# Substitutions in a minibinder against molybdopterin-guanine dinucleotide biosynthesis protein B

A methionine on an open strand edge is the most distinctive residue of this site: its backbone pairs with a binder strand while its side chain lies against a binder helix. It belongs to the target, molybdopterin-guanine dinucleotide biosynthesis protein B from Planococcaceae.

Target sequence: MAAVKVLQVVGYKNSGKTTLTAQLLELAQQSGKTVSTIKHHGHGGALETPPAGTDSMQFLDKGAASSLAYGDGVVQLHMHKDQADLKELISLSLSANPDIVLVEGFKQAGYEKIVLVRTPEDWEDLQKLRNIRLVIGQEGAVPGDIEAVGRHQQKEIENWFFQWMEGESDESI

Starting minibinder, 74 residues: SHLGLMVIEADDGGGPIMRIYVDNEEELSKIIDNLEGLAEEAKEEGNESLYRLVEEFLSFLYAVREVMREEARQ

In silico complex, binder last:
């Protein structure tokens, strides 16, 4: 099986998960990696509409809850499915043959992850997550004995991610 | 320029939104072939949830491929 690397970016609302995930996506692409992304959209939130500049989209409606848009090299599909777990979504994303899968959210999943910490109270919960590989938080958000990187330390975060991308996959055998 | 990039957004109450960046029918056909294989594996393993998800996605991609084919004839 090809060594596809999976990395989660997790944190509570307004921790900067989305911004960081977008930065990592850009860095991976600049490094010549192909990337699929998976985002957990929080409880009750609206899902994104197609990007701007898709005015040539063709729209297909295959039922009350399902729709399809296509244009400018983008296929966007809304599918009605009450429950799709992360393993299923990762399996689906592999069809695009990515080098890397970036996952925003799904805190309870056991893939390697970056944890964004806003406050010491958040850390009390987040420290229990599995496979934490990088903790990002301002001084005072985590105990002093925990190695953490500040969000402003962009070069240190980028260097960590570059090394992670080049490391061997620790895939389950 | 972002060929092969797939973006999936999921929530607890709604179905996933999937975006695939494809420039041409040939690249879309490669993704379709991979999904057909995944559907076959899911069916053989008795993974009905994954099978149904993949089959629904395939049905949409077949429609997109037909649109691409019609555009190429014009």
């Amino acid at each position: 099986m090809a060594a596809v690397k999976v990395l989660q970016v997790v944190g509570y609302k307004n921790s900067g998960k989305t911004t960081l995930t977008a930065q990592l996506l850009e860095l991976a692409q600049q490094s010549g990696k192909t990337v699929s992304t998976i985002k957990h959209h929080g409880h009750g939130g609206a899902l994104e509409t197609p990007p701007a500049g898709t005015d040539s989209m063709q729209f297909l409606d295959k039922g009350a809850a399902s729709s399809l848009a296509y244009g400018d090299g983008v296929v966007q599909l809304h599918m009605h499915k009450d429950q799709a777990d992360l393993k299923e979504l990762i399996s689906l994303s592999l069809s695009a043959n990515p080098d890397i899968v970036l996952v925003e959210g799904f805190k309870q999943a056991g893939y390697e992850k970056i944890v964004l910490v806003r406050t010491p109270e958040d850390w009390e919960d987040l420290q229990k997550l599995r496979n934490i590989r990088l903790v990002i938080g301002q001084e005072g958000a985590v105990p002093g004995d925990i190695e953490a990187v500040g969000r402003h330390q962009q070069k240190e975060i980028e260097n960590w991610f570059f090394q992670w991308m080049e490391g061997e996959s620790d895939e389950s055998i | 320029s972002h060929l092969g990039l797939m973006v999936i957004e999921a929530d607890d109450g709604g179905g996933p939104i999937m975006r695939i960046y494809v420039d041409n029918e040939e690249e879309l056909s490669k993704i379709i072939d991979n999904l057909e294989g995944l559907a076959e594996e899911a069916k053989e393993e008795g993974n009905e949830s994954l099978y149904r998800l993949v089959e629904e996605f395939l049905s949409f991609l077949y429609a997109v491929r037909e649109v691409m084919r019609e555009e190429a004839r014009q």

The methionine is target M79. The binder's second strand runs along target G73 to M79, and its first strand along target T37 to H41. Its first helix rests near target S91 and S95, while its second crosses target L68, Y70, L77 and M79.

All structures and outcomes here come from computation, and none has been checked by experiment. Each mutant is made from the best design so far and compared with it, and a substitution is carried forward only if it improves on that design. Substituted residues are always the binder's.

1. L35F, in the first helix, is predicted to be damaging. The leucine rests against target S95, and with phenylalanine the model cannot place the binder reliably. The ring may be too bulky for the space between the helices, though there are no dependable new contacts to confirm that. The leucine stays.

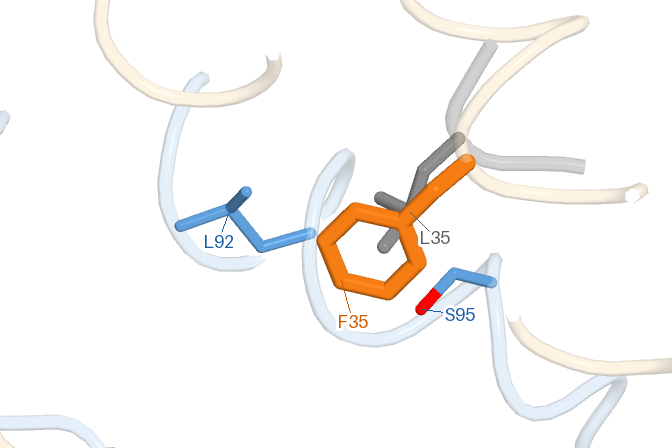
L35F beside target L92 and S95, with the old side chain in gray, the new one in orange and target residues in blue. Dashes in these pictures mark polar contacts in a single prediction; the discussion ignores those that don't recur across predictions.

2. I17T, in the second strand, is predicted to be tolerated. Isoleucine touches target L47, Q76 and H78; threonine keeps Q76, loses L47 and hydrogen bonds to H78. Binder F60 also parts from target K62. The new polar bond plausibly offsets the lost nonpolar contact, and the starting design stands.

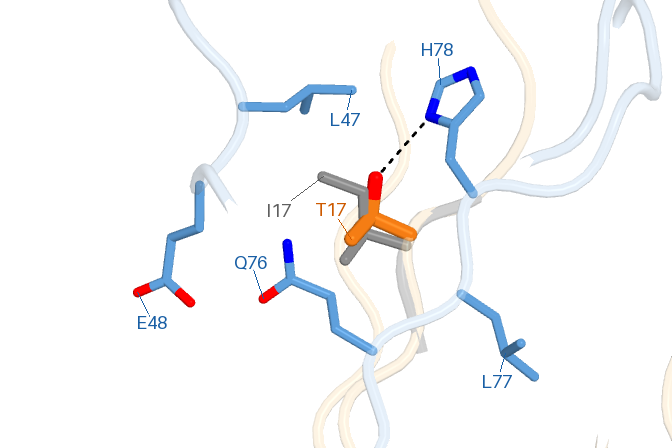
I17T among target L47, E48, Q76, L77 and H78.

3. I17A leaves the design about as likely to bind, by the model. Alanine still reaches target L47 and H78, but not Q76. Binder E9 and P16 pick up target L47 and A84 respectively, while binder G15 loses its backbone bond to target M79. Taken with the threonine, this suggests that a large side chain is optional here.

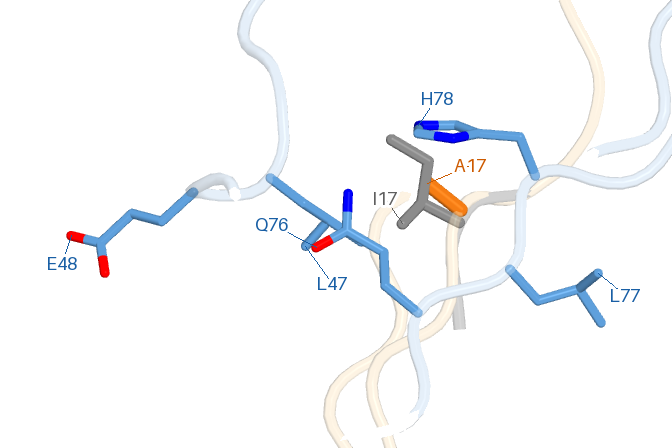
I17A with target L47, E48, Q76, L77 and H78.

4. D12H, in the loop between the strands, is predicted to be harmless. The aspartate's hydrogen bond to target H40 gives way to simple contact between the histidines. Neither that bond nor the negative charge appears essential, but with nothing gained the aspartate remains.

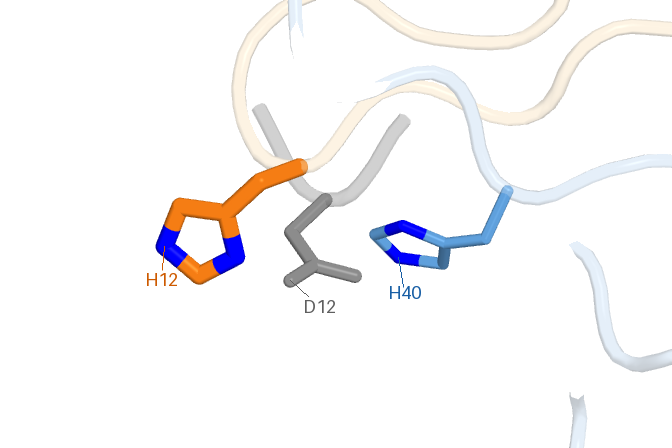
D12H next to target H40.

5. F57I, in the second helix, is predicted to be advantageous. Phenylalanine meets only target L77, whereas isoleucine meets L77, M79 and L92. Binder L38 takes up contact with target L92 as binder M18 gives it up; the backbone bond from binder G15 to target M79 goes, as does the contact of binder F60 with target K62. A compact, branched side chain probably fits this hydrophobic cluster better than a flat ring. F57I is carried forward.

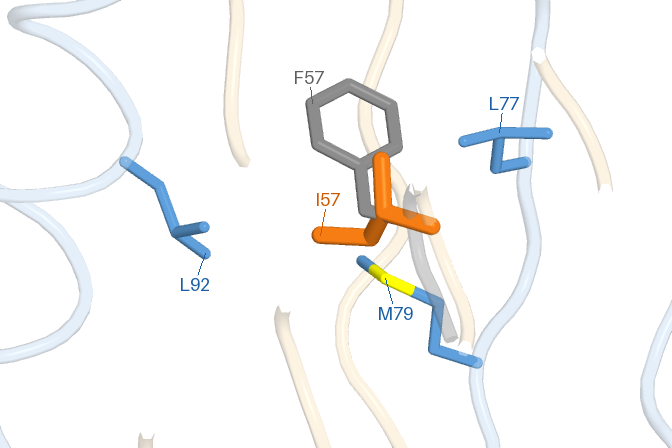
F57I with target L77, M79 and L92.

6. With D11I, at the end of the first strand, binding is no more or less likely, by the model. The side chain trades target H41 for L47, a natural partner for isoleucine. Binder E9 and the backbone of binder D12 now hydrogen bond to target H41, and D12 touches target G42, while binder R19 loses contact with target E48. These shifts seem to cancel, and the substitution is set aside.

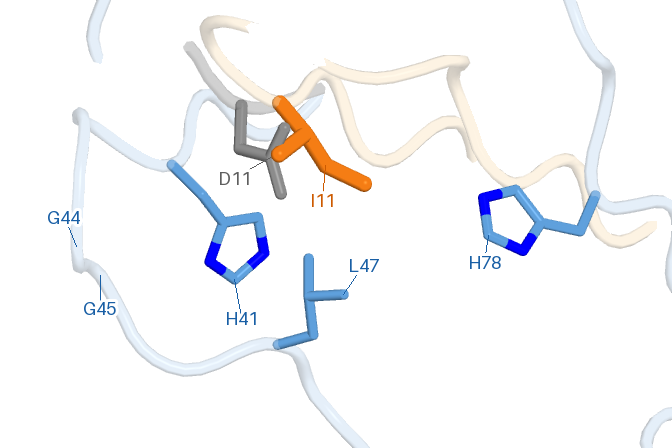
D11I near target H41, G44, G45, L47 and H78.

7. G4L, in the loop before the first strand, makes the design far more likely to bind, by the model. Glycine only grazes target S36 and A96, while leucine reaches target L25. Its neighbours engage too: binder L3 meets target Q29 and forms a backbone hydrogen bond with target V35, and binder L5 meets target T34. Binder M6, R19 and L38 lose contact with target A96, E48 and L92 respectively. The gain may owe as much to the extended strand pairing as to the leucine itself. G4L joins F57I in the best design so far.

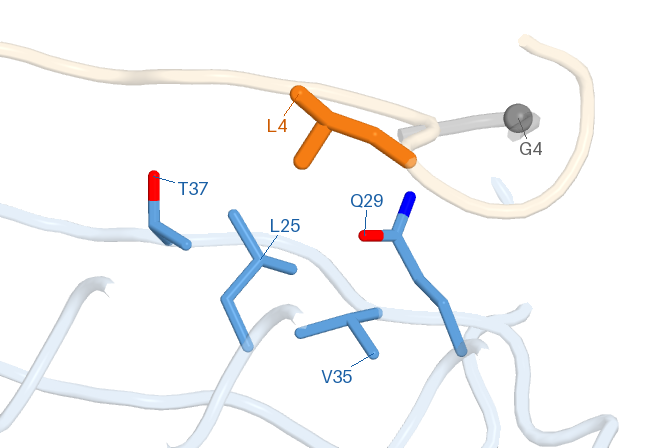
G4L with target L25, Q29, V35 and T37, the old binder superimposed on the new pose.

8. R19L, in the second strand, is predicted to be severely harmful. The arginine lies against target Q76, and the mutant yields no trustworthy arrangement of the complex. A long polar side chain may suit the surroundings of target Q76 and E48 better than leucine does. However, the starting salt bridge to E48 is already absent from the best design so far, so the contacts do not explain the size of the loss. Arginine is retained.

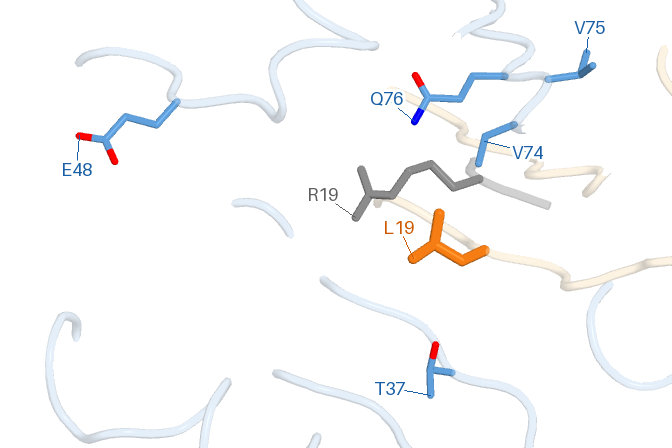
R19L amid target T37, E48, V74, V75 and Q76.

9. V54A, in the second helix, is predicted to be tolerated. Valine and alanine alike only skim target L92. Binder L38 regains that leucine, binder L50 meets target S91, and binder E9 is no longer close to the like charge of target E48. Favorable as these changes sound, they bring no clear benefit, and valine stays.

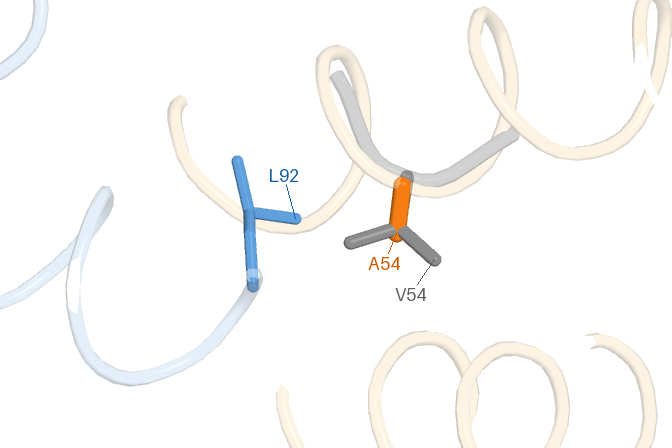
V54A beside target L92.

10. P16I, in the second strand, is predicted to be helpful. Both residues touch target M79 and pair with its backbone, and isoleucine actually loses target L89. The gains lie elsewhere: binder G14 forms a backbone bond with target K81, binder N47 hydrogen bonds to target E88, and binder L38 contacts target L92. Binder E9 also leaves the like charge of target E48, while binder I8 and D11 lose target I38 and H41 respectively. Isoleucine suits a strand better than proline, which may let the pairing run further. P16I is kept.

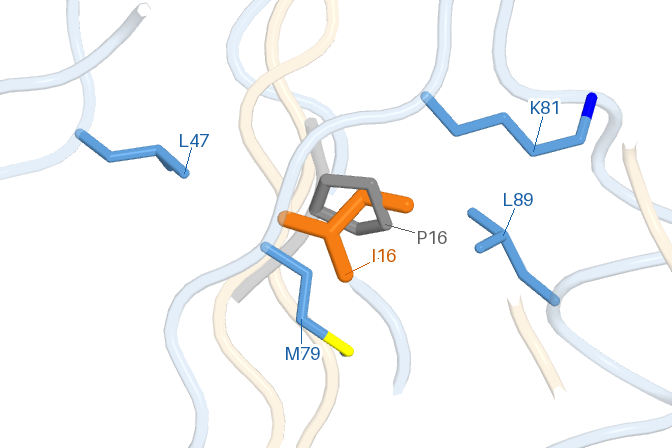
P16I with target L47, M79, K81 and L89.

11. I8V, in the first strand, leaves binding about equally likely, by the model. Valine preserves the backbone bonds to target T37 and K39 and the contact with L89, but falls short of target L92 and S93. Binder R19 picks up target V74. The backbone seems to matter more here than the extra reach, and the design keeps its isoleucine.

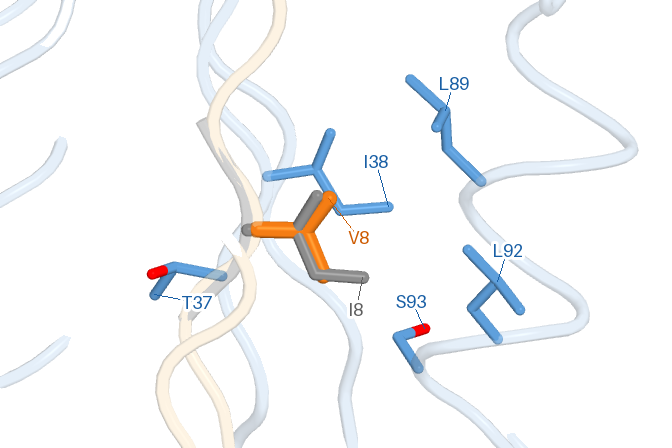
I8V among target T37, I38, L89, L92 and S93.

12. In the first helix, N34S is predicted to be harmless. Asparagine hydrogen bonds to the backbone of target S95; serine touches the same residue without the bond. That bond probably adds little, as often happens where water can compete for the same groups.

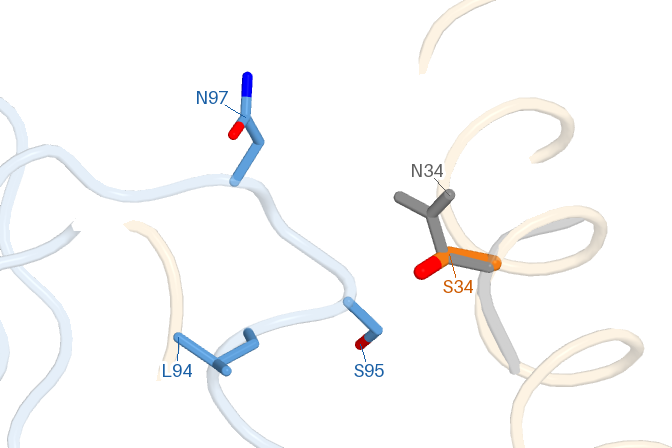
N34S near target L94, S95 and N97.

13. G13H, in the loop joining the strands, is predicted to be tolerated. Glycine makes only glancing contact with target H80, and histidine does no more. The added ring apparently finds nothing to grip or collide with, so glycine remains.

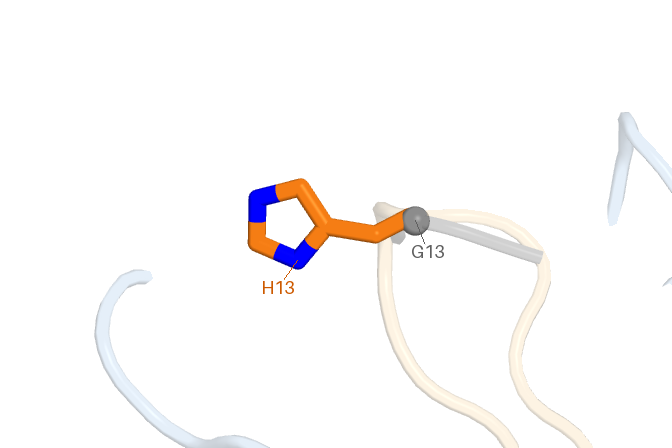
G13H, with no target residue near enough to be drawn.

14. F60H, in the second helix, makes the design neither more nor less likely to bind, by the model. Phenylalanine lies across target S66, S67, L68 and L77. Histidine holds both leucines, drops S67, reaches target D61 and hydrogen bonds to S66. This border between nonpolar and polar surface seems to accept either ring.

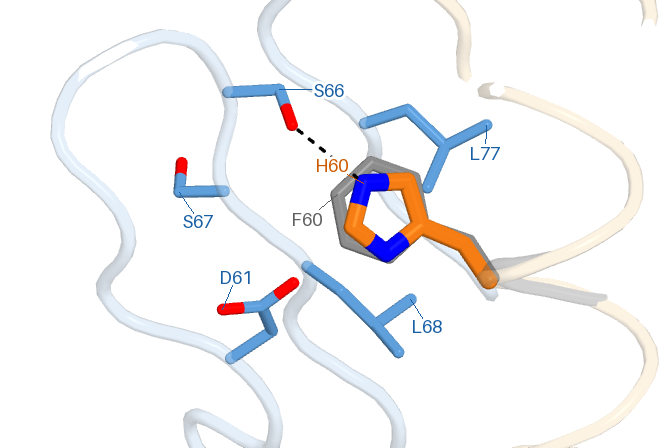
F60H with target D61, S66, S67, L68 and L77.

15. F60N is predicted to be harmless as well. Asparagine gives up target S66 and S67 but keeps L68 and L77, and it touches target K62, to which binder S59 now hydrogen bonds. An aromatic ring therefore looks unnecessary; what all three residues share is contact with the target leucines. Phenylalanine stays.

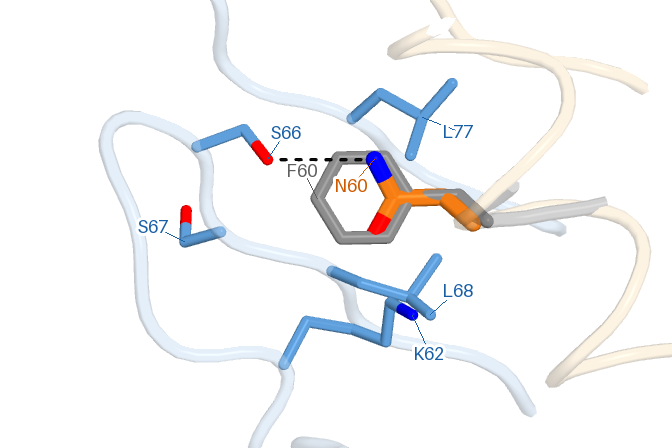
F60N with target K62, S66, S67, L68 and L77.

16. S49D, near the start of the second helix, is predicted to be tolerated. In the best design so far, the serine hydrogen bonds to target K81. Aspartate scarcely reaches that lysine and forms no salt bridge, and binder N47 loses its bond to target E88. These polar links appear dispensable, and the added charge earns nothing.

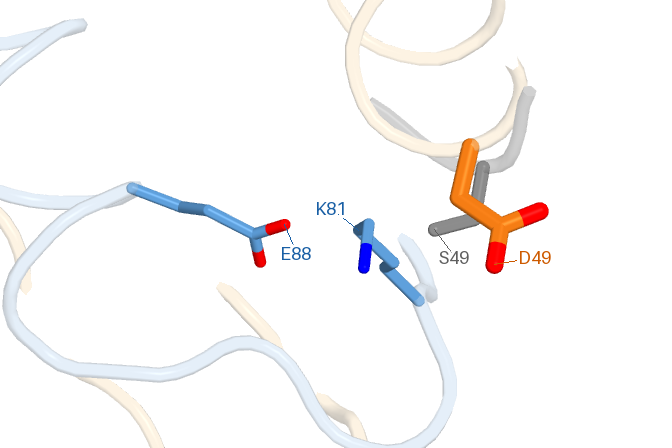
S49D near target K81 and E88.

17. With V22A, just past the second strand, the design is about as likely to bind as before, by the model. Either residue makes the backbone hydrogen bond to target G73. Because the contact runs through the main chain, trimming the side chain presumably costs little.

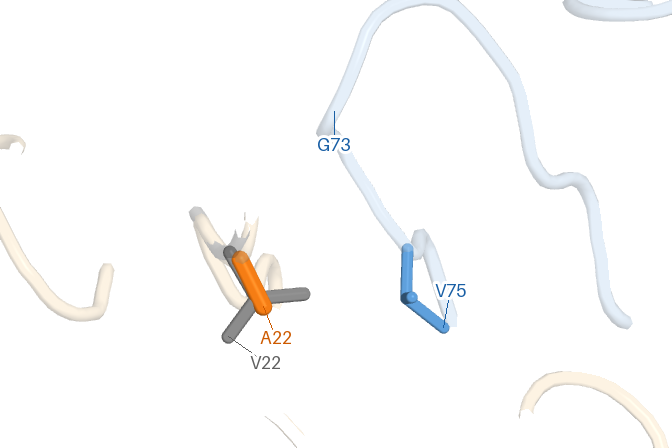
V22A beside target G73 and V75.

18. D12P, in the loop between the strands, is predicted to be harmless. Proline leans on target H40 in place of the aspartate's hydrogen bond, much as histidine does. The loop seems to accommodate quite different residues here, even one that restricts the backbone. The substitution is not carried forward.

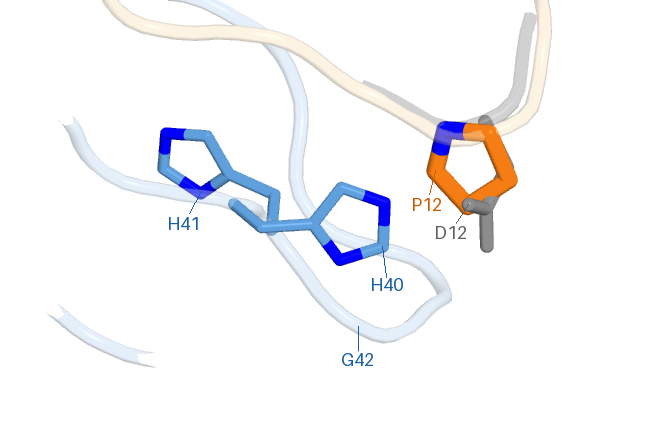
D12P with target H40, H41 and G42.

The best design overall combines G4L, P16I and F57I. Its interface is modelled with confidence, and it is predicted to be far more likely to bind than the starting design.

Final sequence: SHLLLMVIEADDGGGIIMRIYVDNEEELSKIIDNLEGLAEEAKEEGNESLYRLVEEILSFLYAVREVMREEARQ

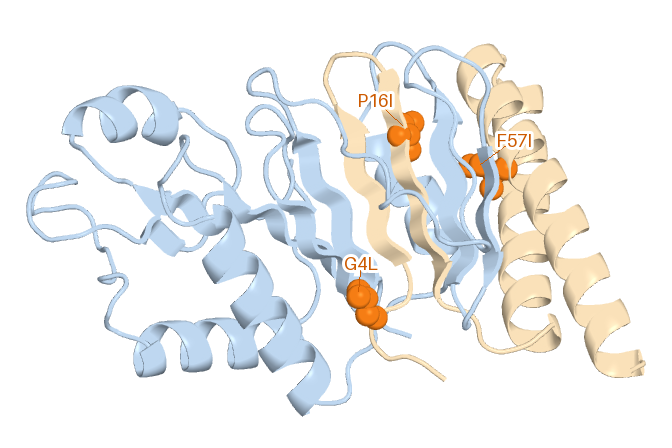
The whole final complex, with the target in pale blue, the binder in pale orange and the side chains that differ from the start as orange spheres.

The predictions favor a binder that pairs with both of the target's strand edges over a long stretch. Binder L3, L5, M6, I8 and A10 make backbone bonds along target V35 to H41, and binder G14, I16, M18, I20 and V22 do so along target G73 to K81. Leucine is favored over glycine at binder position 4, and isoleucine over proline at 16. Both probably act partly by lengthening this pairing, since in the final complex it is the neighbours of binder L4 that make the clear contacts.

Among side chains, the predictions favor a branched aliphatic residue at binder position 57, facing target L77, M79 and L92. Binder M18, L38 and L53 add nonpolar contact around that cluster, and binder V64, V67 and M68 cover target Y70, though these positions are untested. Binder positions 12, 17 and 60 accept varied chemistry, and the single alternatives tried at 8, 11, 13, 22, 34, 49 and 54 change little, even where a side-chain hydrogen bond is lost. The model prefers leucine at binder position 35, against target S95, and arginine at 19, beside target Q76; the choices to avoid are a bulky phenylalanine at the first and a nonpolar leucine at the second.